A minibinder for DegU, side chain by side chain

The target was the transcriptional regulatory protein DegU from Oceanobacillus: MSMTPTSNSTLNFIDAFTLSEKTNLNISILSLRDLDDFQLDSSNIPDLIMIPIYQYNDITRILEQEQLKDVKIAIILPNLHMKDIIRLYEFDIDGYFVKNMSLNEIISGIRFINEGCIYVYPELAKALHDEFLTLSSTLQSRPDGLLTKREWDVLLEISRGNNNEIIANNLEISDKTVKNHVTTVLRKLNVNDRTNAMLLAYRKGWI

The starting design was a minibinder of 75 residues: SEDKAFVEEKHKKAKELAAMPNPDEDEVKRELALIVKMIFKLLADPNADPYVLMLAFSAFEKAMRTLFKVLKANQ

Backbone model:
């Protein structure tokens, strides 16, 4: 046992044997205390390792473990109110669970990961998407006073991955006009290229 | 449904791009934009299939991670 359960955590904690039996997969639960001493048995590699964390740096410690690089990893968050949750995009984690999930929810998440998907507990997924949108402000699609309507239309086309010829056709303007709008958009956004314009627009919530 | 088929296609594409050593940045951005539009549609639809929405969020996560990987490589 890598964790010492308390009476309260035992009421909501489901052990790896139960999860393995119910999913018909090899599931392990690893505490952070045991991370440095953990030895992966190459003859019995888990399908998924689930690790409770308390802060984002814990994920960095997990991903620095060379022996875990080819194993699917899920983290178990203590709650839904971690600050700067958008930082989860910095990590290559296969699943995001929360401590108080029901057995059926956990089983569904494990199966979703086994299908090759990234599982995110639904309220956490909504929080992540909302945080992304808050930084991007998609409810106000055009930034007030910065881009003209035509410059905005060009930025949207850039974000769709369209080259200048396609943009010209879609907006019914000349290639030269598109080129001038692109140059102006990059200058107004203070970015060096189309890619950085798109990224800025996502971060600001314009798209 | 048409929305389910679309999300399944986008999830498959996001997975393929994530597995590439050098994914095309413009292609990743186009796919991400399509996924975001679909998420807005699904969130606005009270009858949306929860599984389809979960799958769309999975595709979104894969595409965003791929984008950050590509942007780091181009620094």
């Amino acid at each position: 046992m890598s964790m010492t359960p308390t009476s309260n955590s035992t009421l909501n904690f489901i052990d790896a044997f139960t999860l393995s039996e119910k999913t018909n997969l090899n599931i392990s639960i690893l505490s952070l205390r045991d991370l440095d001493d953990f030895q992966l048995d190459s003859s019995n590699i888990p399908d998924l390792i689930m690790i409770p964390i308390y802060q984002y740096n814990d994920i960095t410690r997990i991903l620095e473990q060379e022996q875990l690089k080819d194993v699917k990893i899920a983290i178990i968050l203590p709650n839904l109110h971690m600050k700067d949750i958008i930082r989860l995009y910095e990590f290559d984690i296969d699943g995001y669970f929360v401590k108080n999930m029901s057995l059926n929810e956990i089983i569904s998440g494990i199966r979703f990961i086994n299908e090759g998907c990234i599982y995110v507990y639904p309220e956490l997924a909504k929080a992540l998407h909302d945080e992304f949108l808050t930084l991007s402000s998609t409810l106000q699609s055009r930034p007030d006073g910065l881009l003209t309507k035509r410059e905005w239309d060009v930025l949207l086309e850039i974000s769709r991955g369209n080259n200048n010829e396609i943009i010209a056709n879609n907006l019914e303007i000349s290639d030269k006009t598109v080129k001038n709008h692109v140059t102006t958009v990059l200058r107004k956004l203070n970015v060096n290229d189309r890619t950085n314009a798109m990224l800025l627009a996502y971060r600001k919530g314009w798209i | 449904s048409e929305d389910k088929a679309f999300v399944e296609e986008k999830h498959k594409k996001a997975k393929e791009l994530a597995a590439m050593p050098n994914p095309d940045e413009d292609e990743v951005k186009r796919e991400l934009a399509l996924i975001v539009k679909m998420i807005f549609k699904l969130l606005a639809d009270p009858n949306a299939d929860p599984y389809v929405l979960m799958l769309a969020f999975s595709a979104f996560e894969k595409a965003m991670r791929t984008l950050f990987k590509v942007l780091k490589a181009n620094q």

The binder's third helix lay across target residues Y89, D92, F112 and I118 and reached the target helix bearing A125, H129 and F132. Its second helix met the target's H129 and L133. All structures and binding outcomes here were computed, and none was measured.

The first mutant carried V36S, whose predicted effect on binding was strongly positive. In helix 2, valine had only grazed target Y202, whereas serine lay against target H129 and hydrogen-bonded to it. A small polar partner for the histidine probably explained the gain, although binder F57 also moved from target H129 to K126, and binder F68 reached target I86. This mutant became the running best.

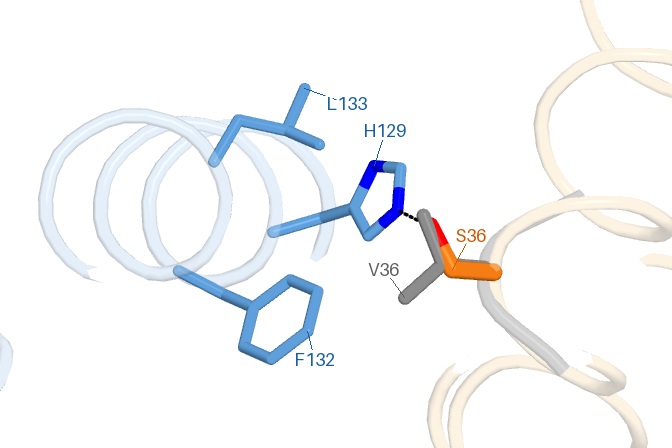
V36S beside target H129, F132 and L133, with the old binder overlaid on the new pose, the old side chain gray, the new one orange and target residues blue. Here and below, any dashes link polar atoms that lie close in one sampled model; some don't hold up in repeat predictions, and the text doesn't count them.

Between the running best and the L32F mutant, the better predicted binder was by far the running best. Both side chains rested on target F132 from helix 2, so the contacts offered little explanation. The larger, stiffer ring may have fitted poorly.

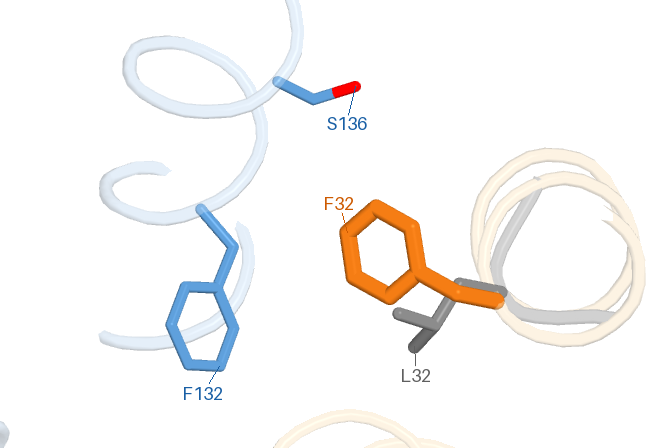
L32F in overlay, with target F132 and S136.

Under M38G with R65P, the modelled interaction was disfavoured. In helix 3, arginine had formed a salt bridge with target D92 and hydrogen bonds to Y96 and the backbone of F91 and I93; proline merely brushed that region. Position 38 had no stable contact either way, but glycine can weaken a helix, so neither mutation could be blamed alone.

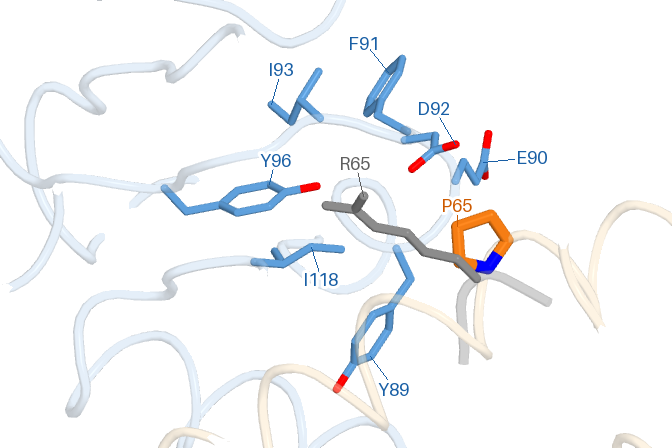
R65P among target Y89, E90, F91, D92, I93, Y96 and I118.

Applied together, L34W and K37W were predicted to be neutral for binding. In helix 2, L34 had skimmed target Y202 and K37 had leaned on it, while neither tryptophan found a lasting partner. The Y202 contacts seemed dispensable, and the pair was not kept.

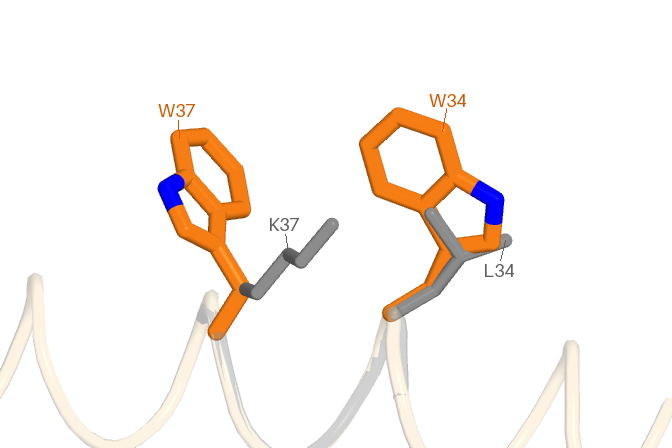
L34W and K37W in overlay, with no target residue near enough to draw.

With M54R and K62I, predicted affinity was maintained. In helix 3, arginine kept methionine's contacts with target F112 and Y119 and added a hydrogen bond to S108, while isoleucine replaced lysine against target I118. The new side chains apparently offered enough hydrocarbon to preserve the packing, but the running best stayed unchanged.

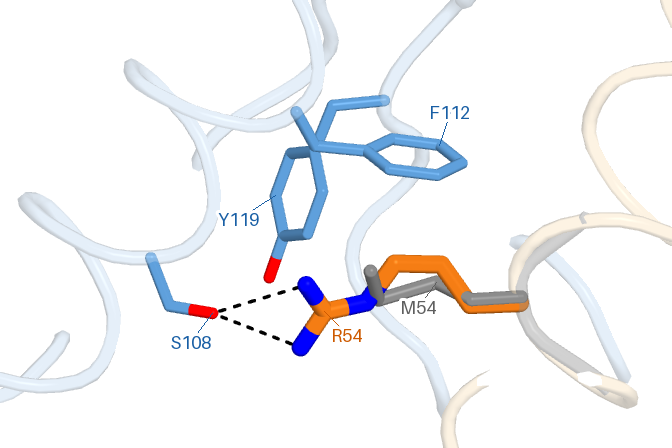
M54R in overlay, with target S108, F112 and Y119.

Due to L55W and F60M, the computed interaction was badly undermined. Tryptophan stayed on target F112 and also reached C117. Methionine kept target H129 but exchanged F132 for L128. Either lost aromatic packing at binder position 60 or added bulk at 55 could have been responsible.

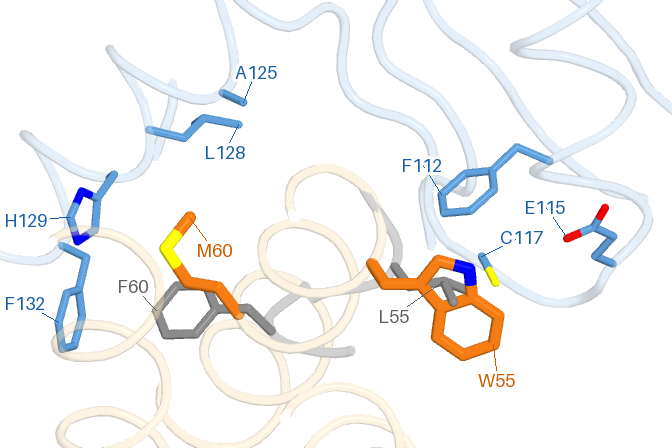
L55W and F60M with target F112, C117, L128, H129 and F132.

The predicted effect of L34Y was neutral. Leucine's glancing contact with target Y202 disappeared and tyrosine made no steady replacement, suggesting that this position contributed little. It was not carried forward.

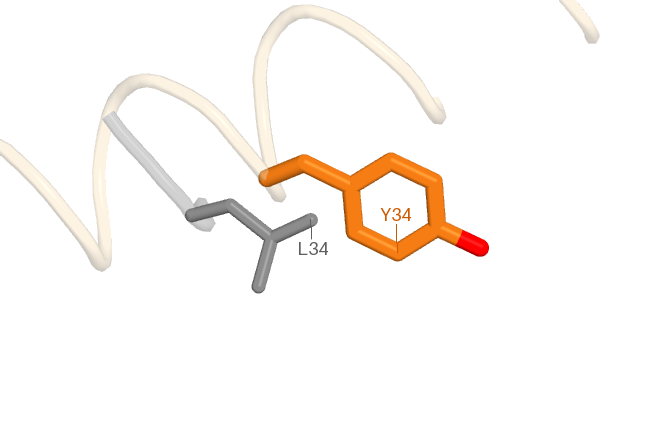
L34Y, with no target residue close enough to show.

Of the running best and the mutant carrying L55M and F57T, the running best was expected to bind much better. Methionine still met target F112, but threonine touched target V120 and A125 where phenylalanine had covered A125 and K126. The binder shifted, and its F68 left target I86. Replacing a broad ring with a short, branched side chain was a plausible cause, though it was not tested alone.

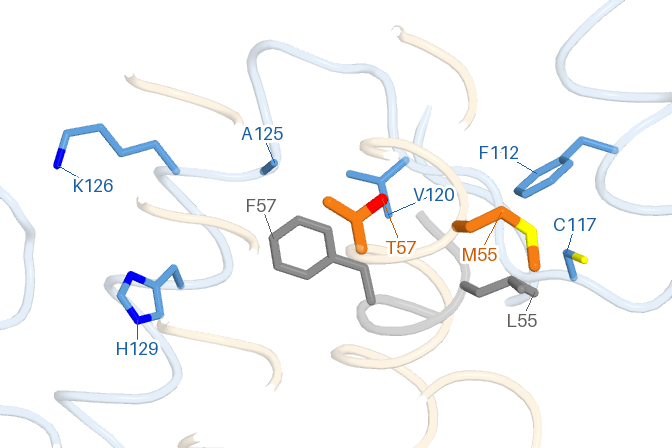
L55M and F57T with target F112, V120, A125 and K126.

Under F40Q, interaction with the target was predicted to be favoured. In helix 2, glutamine retained phenylalanine's contacts with target H129 and L133 and gave up S159, while binder D26 gained a salt bridge to target R142. An amide may have suited the partly polar surroundings better than a ring. F40Q joined V36S in the running best.

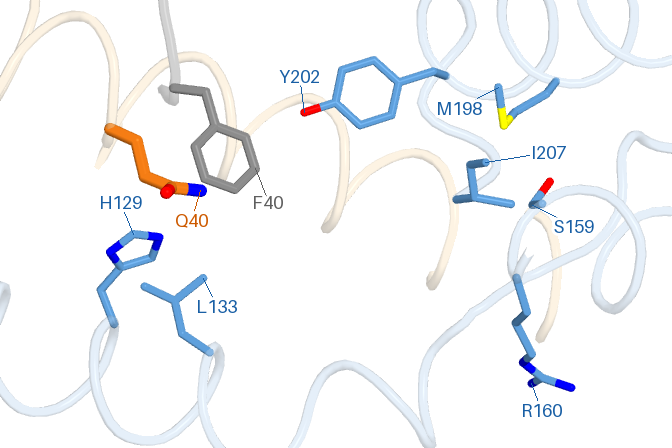
F40Q with nearby target residues including H129, L133 and S159.

Applied to this binder, S58V was predicted to be highly detrimental. From helix 3, serine had nestled against target F112 and I118 and hydrogen-bonded to the I118 backbone. Valine, which lacks a hydroxyl, scarcely reached F112. The binder moved, its Y51 and M54 losing their packing on target F112 and Y119 respectively, so the serine probably helped seat the helix.

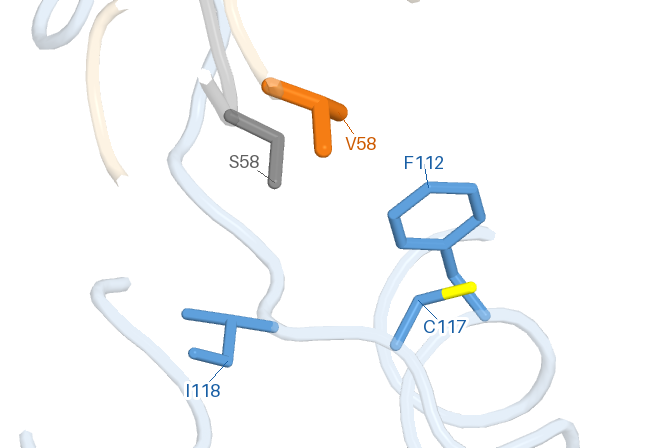
S58V with target F112, C117 and I118.

With F57I and F60V, computed affinity decreased. Isoleucine kept target A125 but traded K126 for V120, and valine lost phenylalanine's hold on target H129 and F132. Both replacements were hydrophobic, which suggested that size and shape mattered at one or both positions.

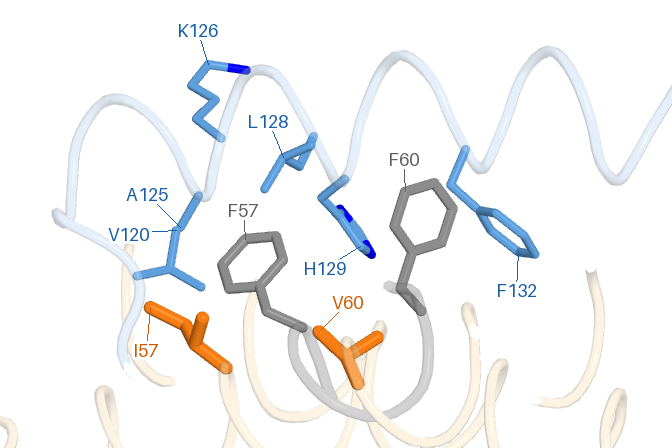
F57I and F60V with target V120, A125, K126, H129 and F132.

After A33L, the modelled interaction was undisturbed. Alanine in helix 2 had no regular partner, and leucine reached target F132. The extra contact brought no clear benefit, perhaps because binder L32 and F60 already lay on that ring, and alanine was retained.

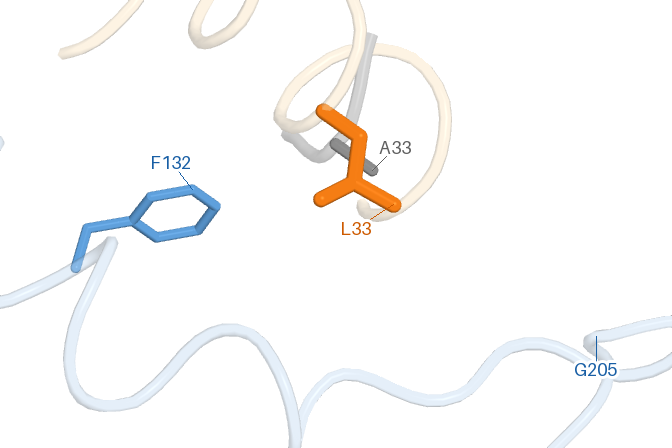
A33L with target F132 and G205.

The effect of L34W on its own was computed to be neutral. Neither leucine nor tryptophan engaged the target consistently. The binder shifted and its K29 left target L139 without evident cost, and the running best stood.

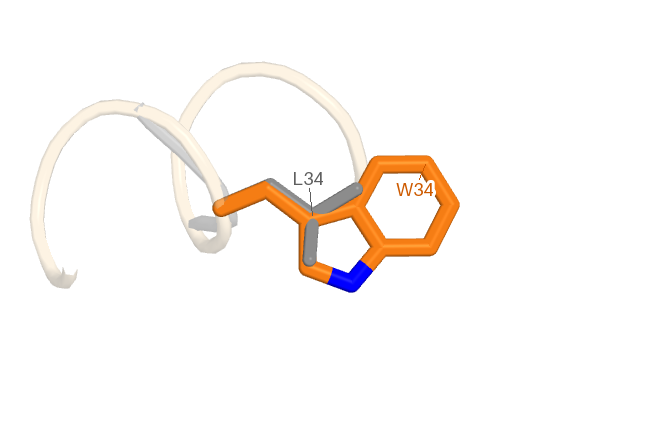
L34W in overlay, with no target residue within drawing range.

Between the F68D mutant and the running best, the stronger predicted binder was the running best. Phenylalanine, late in helix 3, had lain on target Y89 and E90, while aspartate hardly met E90. Removing the ring and bringing a negative charge near a glutamate probably both hurt.

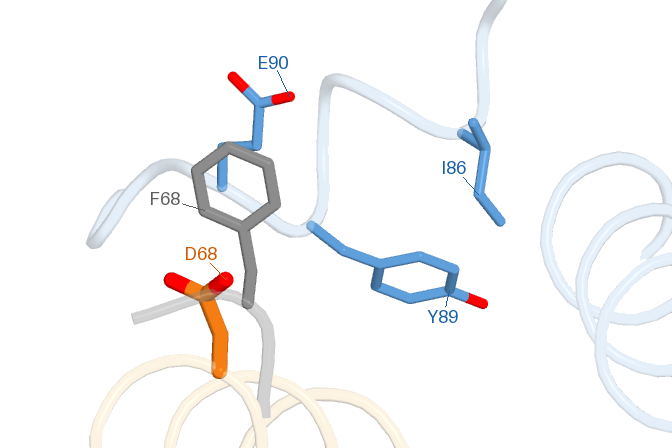
F68D with target I86, Y89 and E90.

Under K37W alone, predicted binding was unaffected. Lysine had no persistent contact in this background, and tryptophan found target M198. Binder R30 also reached target R203, but binder D26 and K29 lost target R142 and L139. These changes may have cancelled out, and the mutation was set aside.

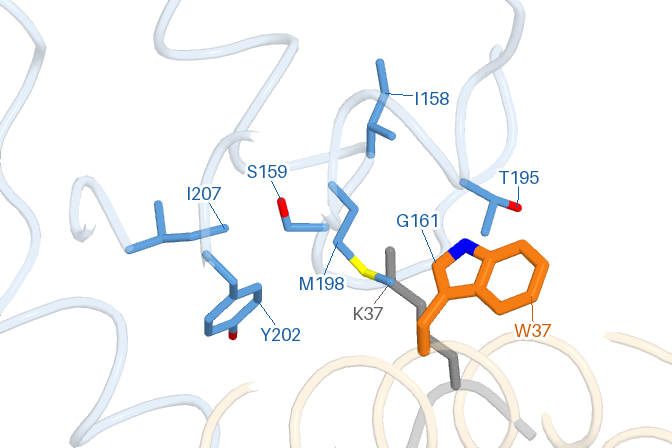
K37W with surrounding target residues including T195, M198 and Y202.

Applied as a pair, L32V and L67D were predicted to be neutral and were not retained. Valine preserved the contact with target F132, consistent with position 32 accepting a smaller side chain more readily than a larger one. Aspartate dropped leucine's contact with target L139, which appeared to matter little.

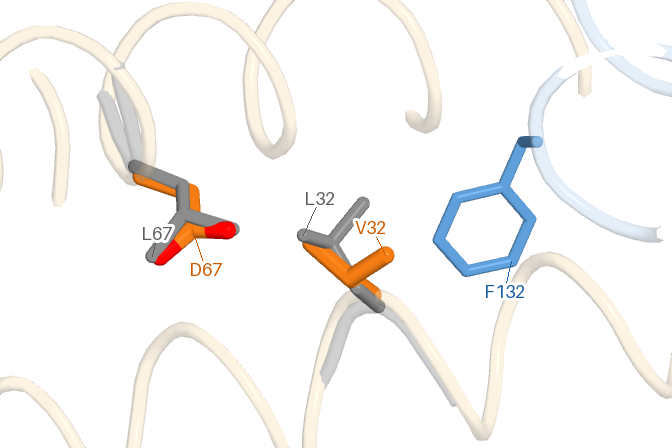
L32V and L67D in overlay, with target F132.

The S58R mutant's predicted affinity decreased sharply. Arginine lay against target F112 but lost both the packing on I118 and the hydrogen bond to its backbone. As with valine, the binder moved and its Y51 and M54 lost packing contacts. Polarity alone was apparently insufficient, and the site seemed to need serine's short reach.

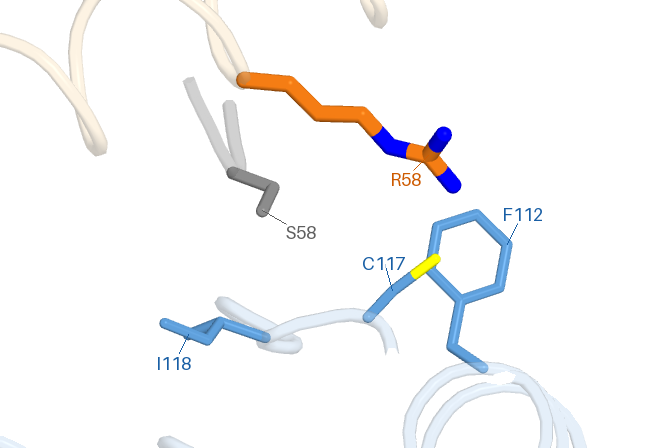
S58R with target F112, C117 and I118.

Due to E61A and R65P, the modelled interaction was reinforced. Alanine stayed on target Y89 and I118, giving up glutamate's hydrogen bond to Y89 and contact with V120. Proline surrendered arginine's polar bonds but settled against target E90, F91 and D92. Binder K62 took over the salt bridge to D92, and binder M64 reached target I86. Trimming the side chains may have let the helix fit more snugly. Since R65P had fared worse alongside M38G in an earlier background, the gain could be assigned only to the pair, and both were kept.

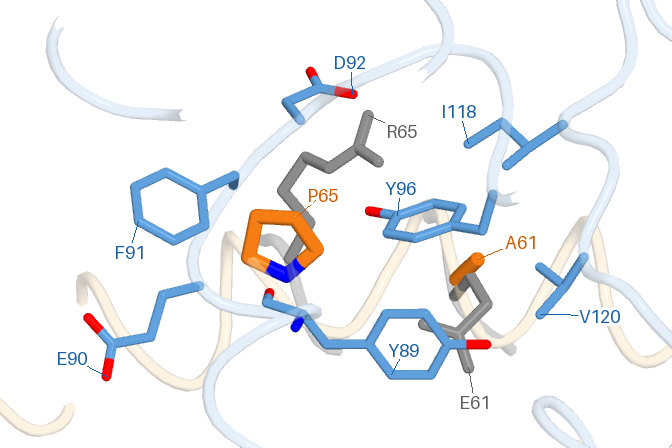
E61A and R65P with target Y89, E90, F91, D92, Y96, I118 and V120.

The best design overall carried V36S, F40Q, E61A and R65P, and was predicted to bind far better than the start, with a confidently modelled interface: SEDKAFVEEKHKKAKELAAMPNPDEDEVKRELALISKMIQKLLADPNADPYVLMLAFSAFAKAMPTLFKVLKANQ

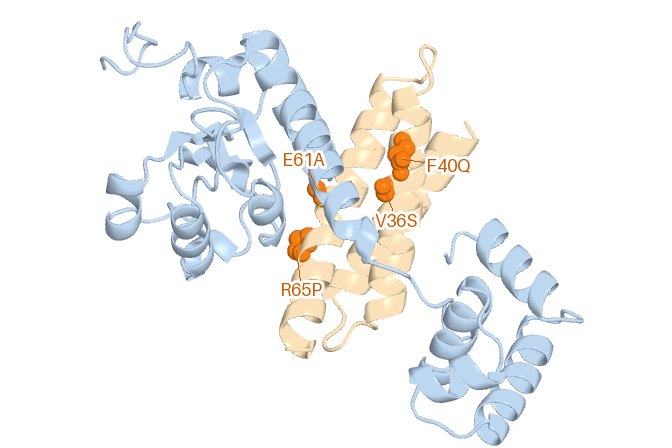
The whole final complex, with the target pale blue, the binder pale orange and side chains differing from the start as orange spheres.

The predictions favoured an interface carried mainly by binder helix 3, with serine at 58 bonding to the backbone of target I118. They preferred phenylalanine at 68 against target I86, Y89 and E90 and, on the evidence of paired mutations, at 57 and 60 along the target helix from A125 to F132. Alanine at 61 and proline at 65 did well together, with binder K62 pairing with target D92. In helix 2, the polar side chains of S36 and Q40 were favoured facing target H129.

The changes to avoid, by these predictions, were a larger residue at binder position 58, phenylalanine at 32, aspartate at 68 and, with less certainty, loss of the rings at 57 and 60. Extra bulk at 33, 34 or 37 brought no predicted gain.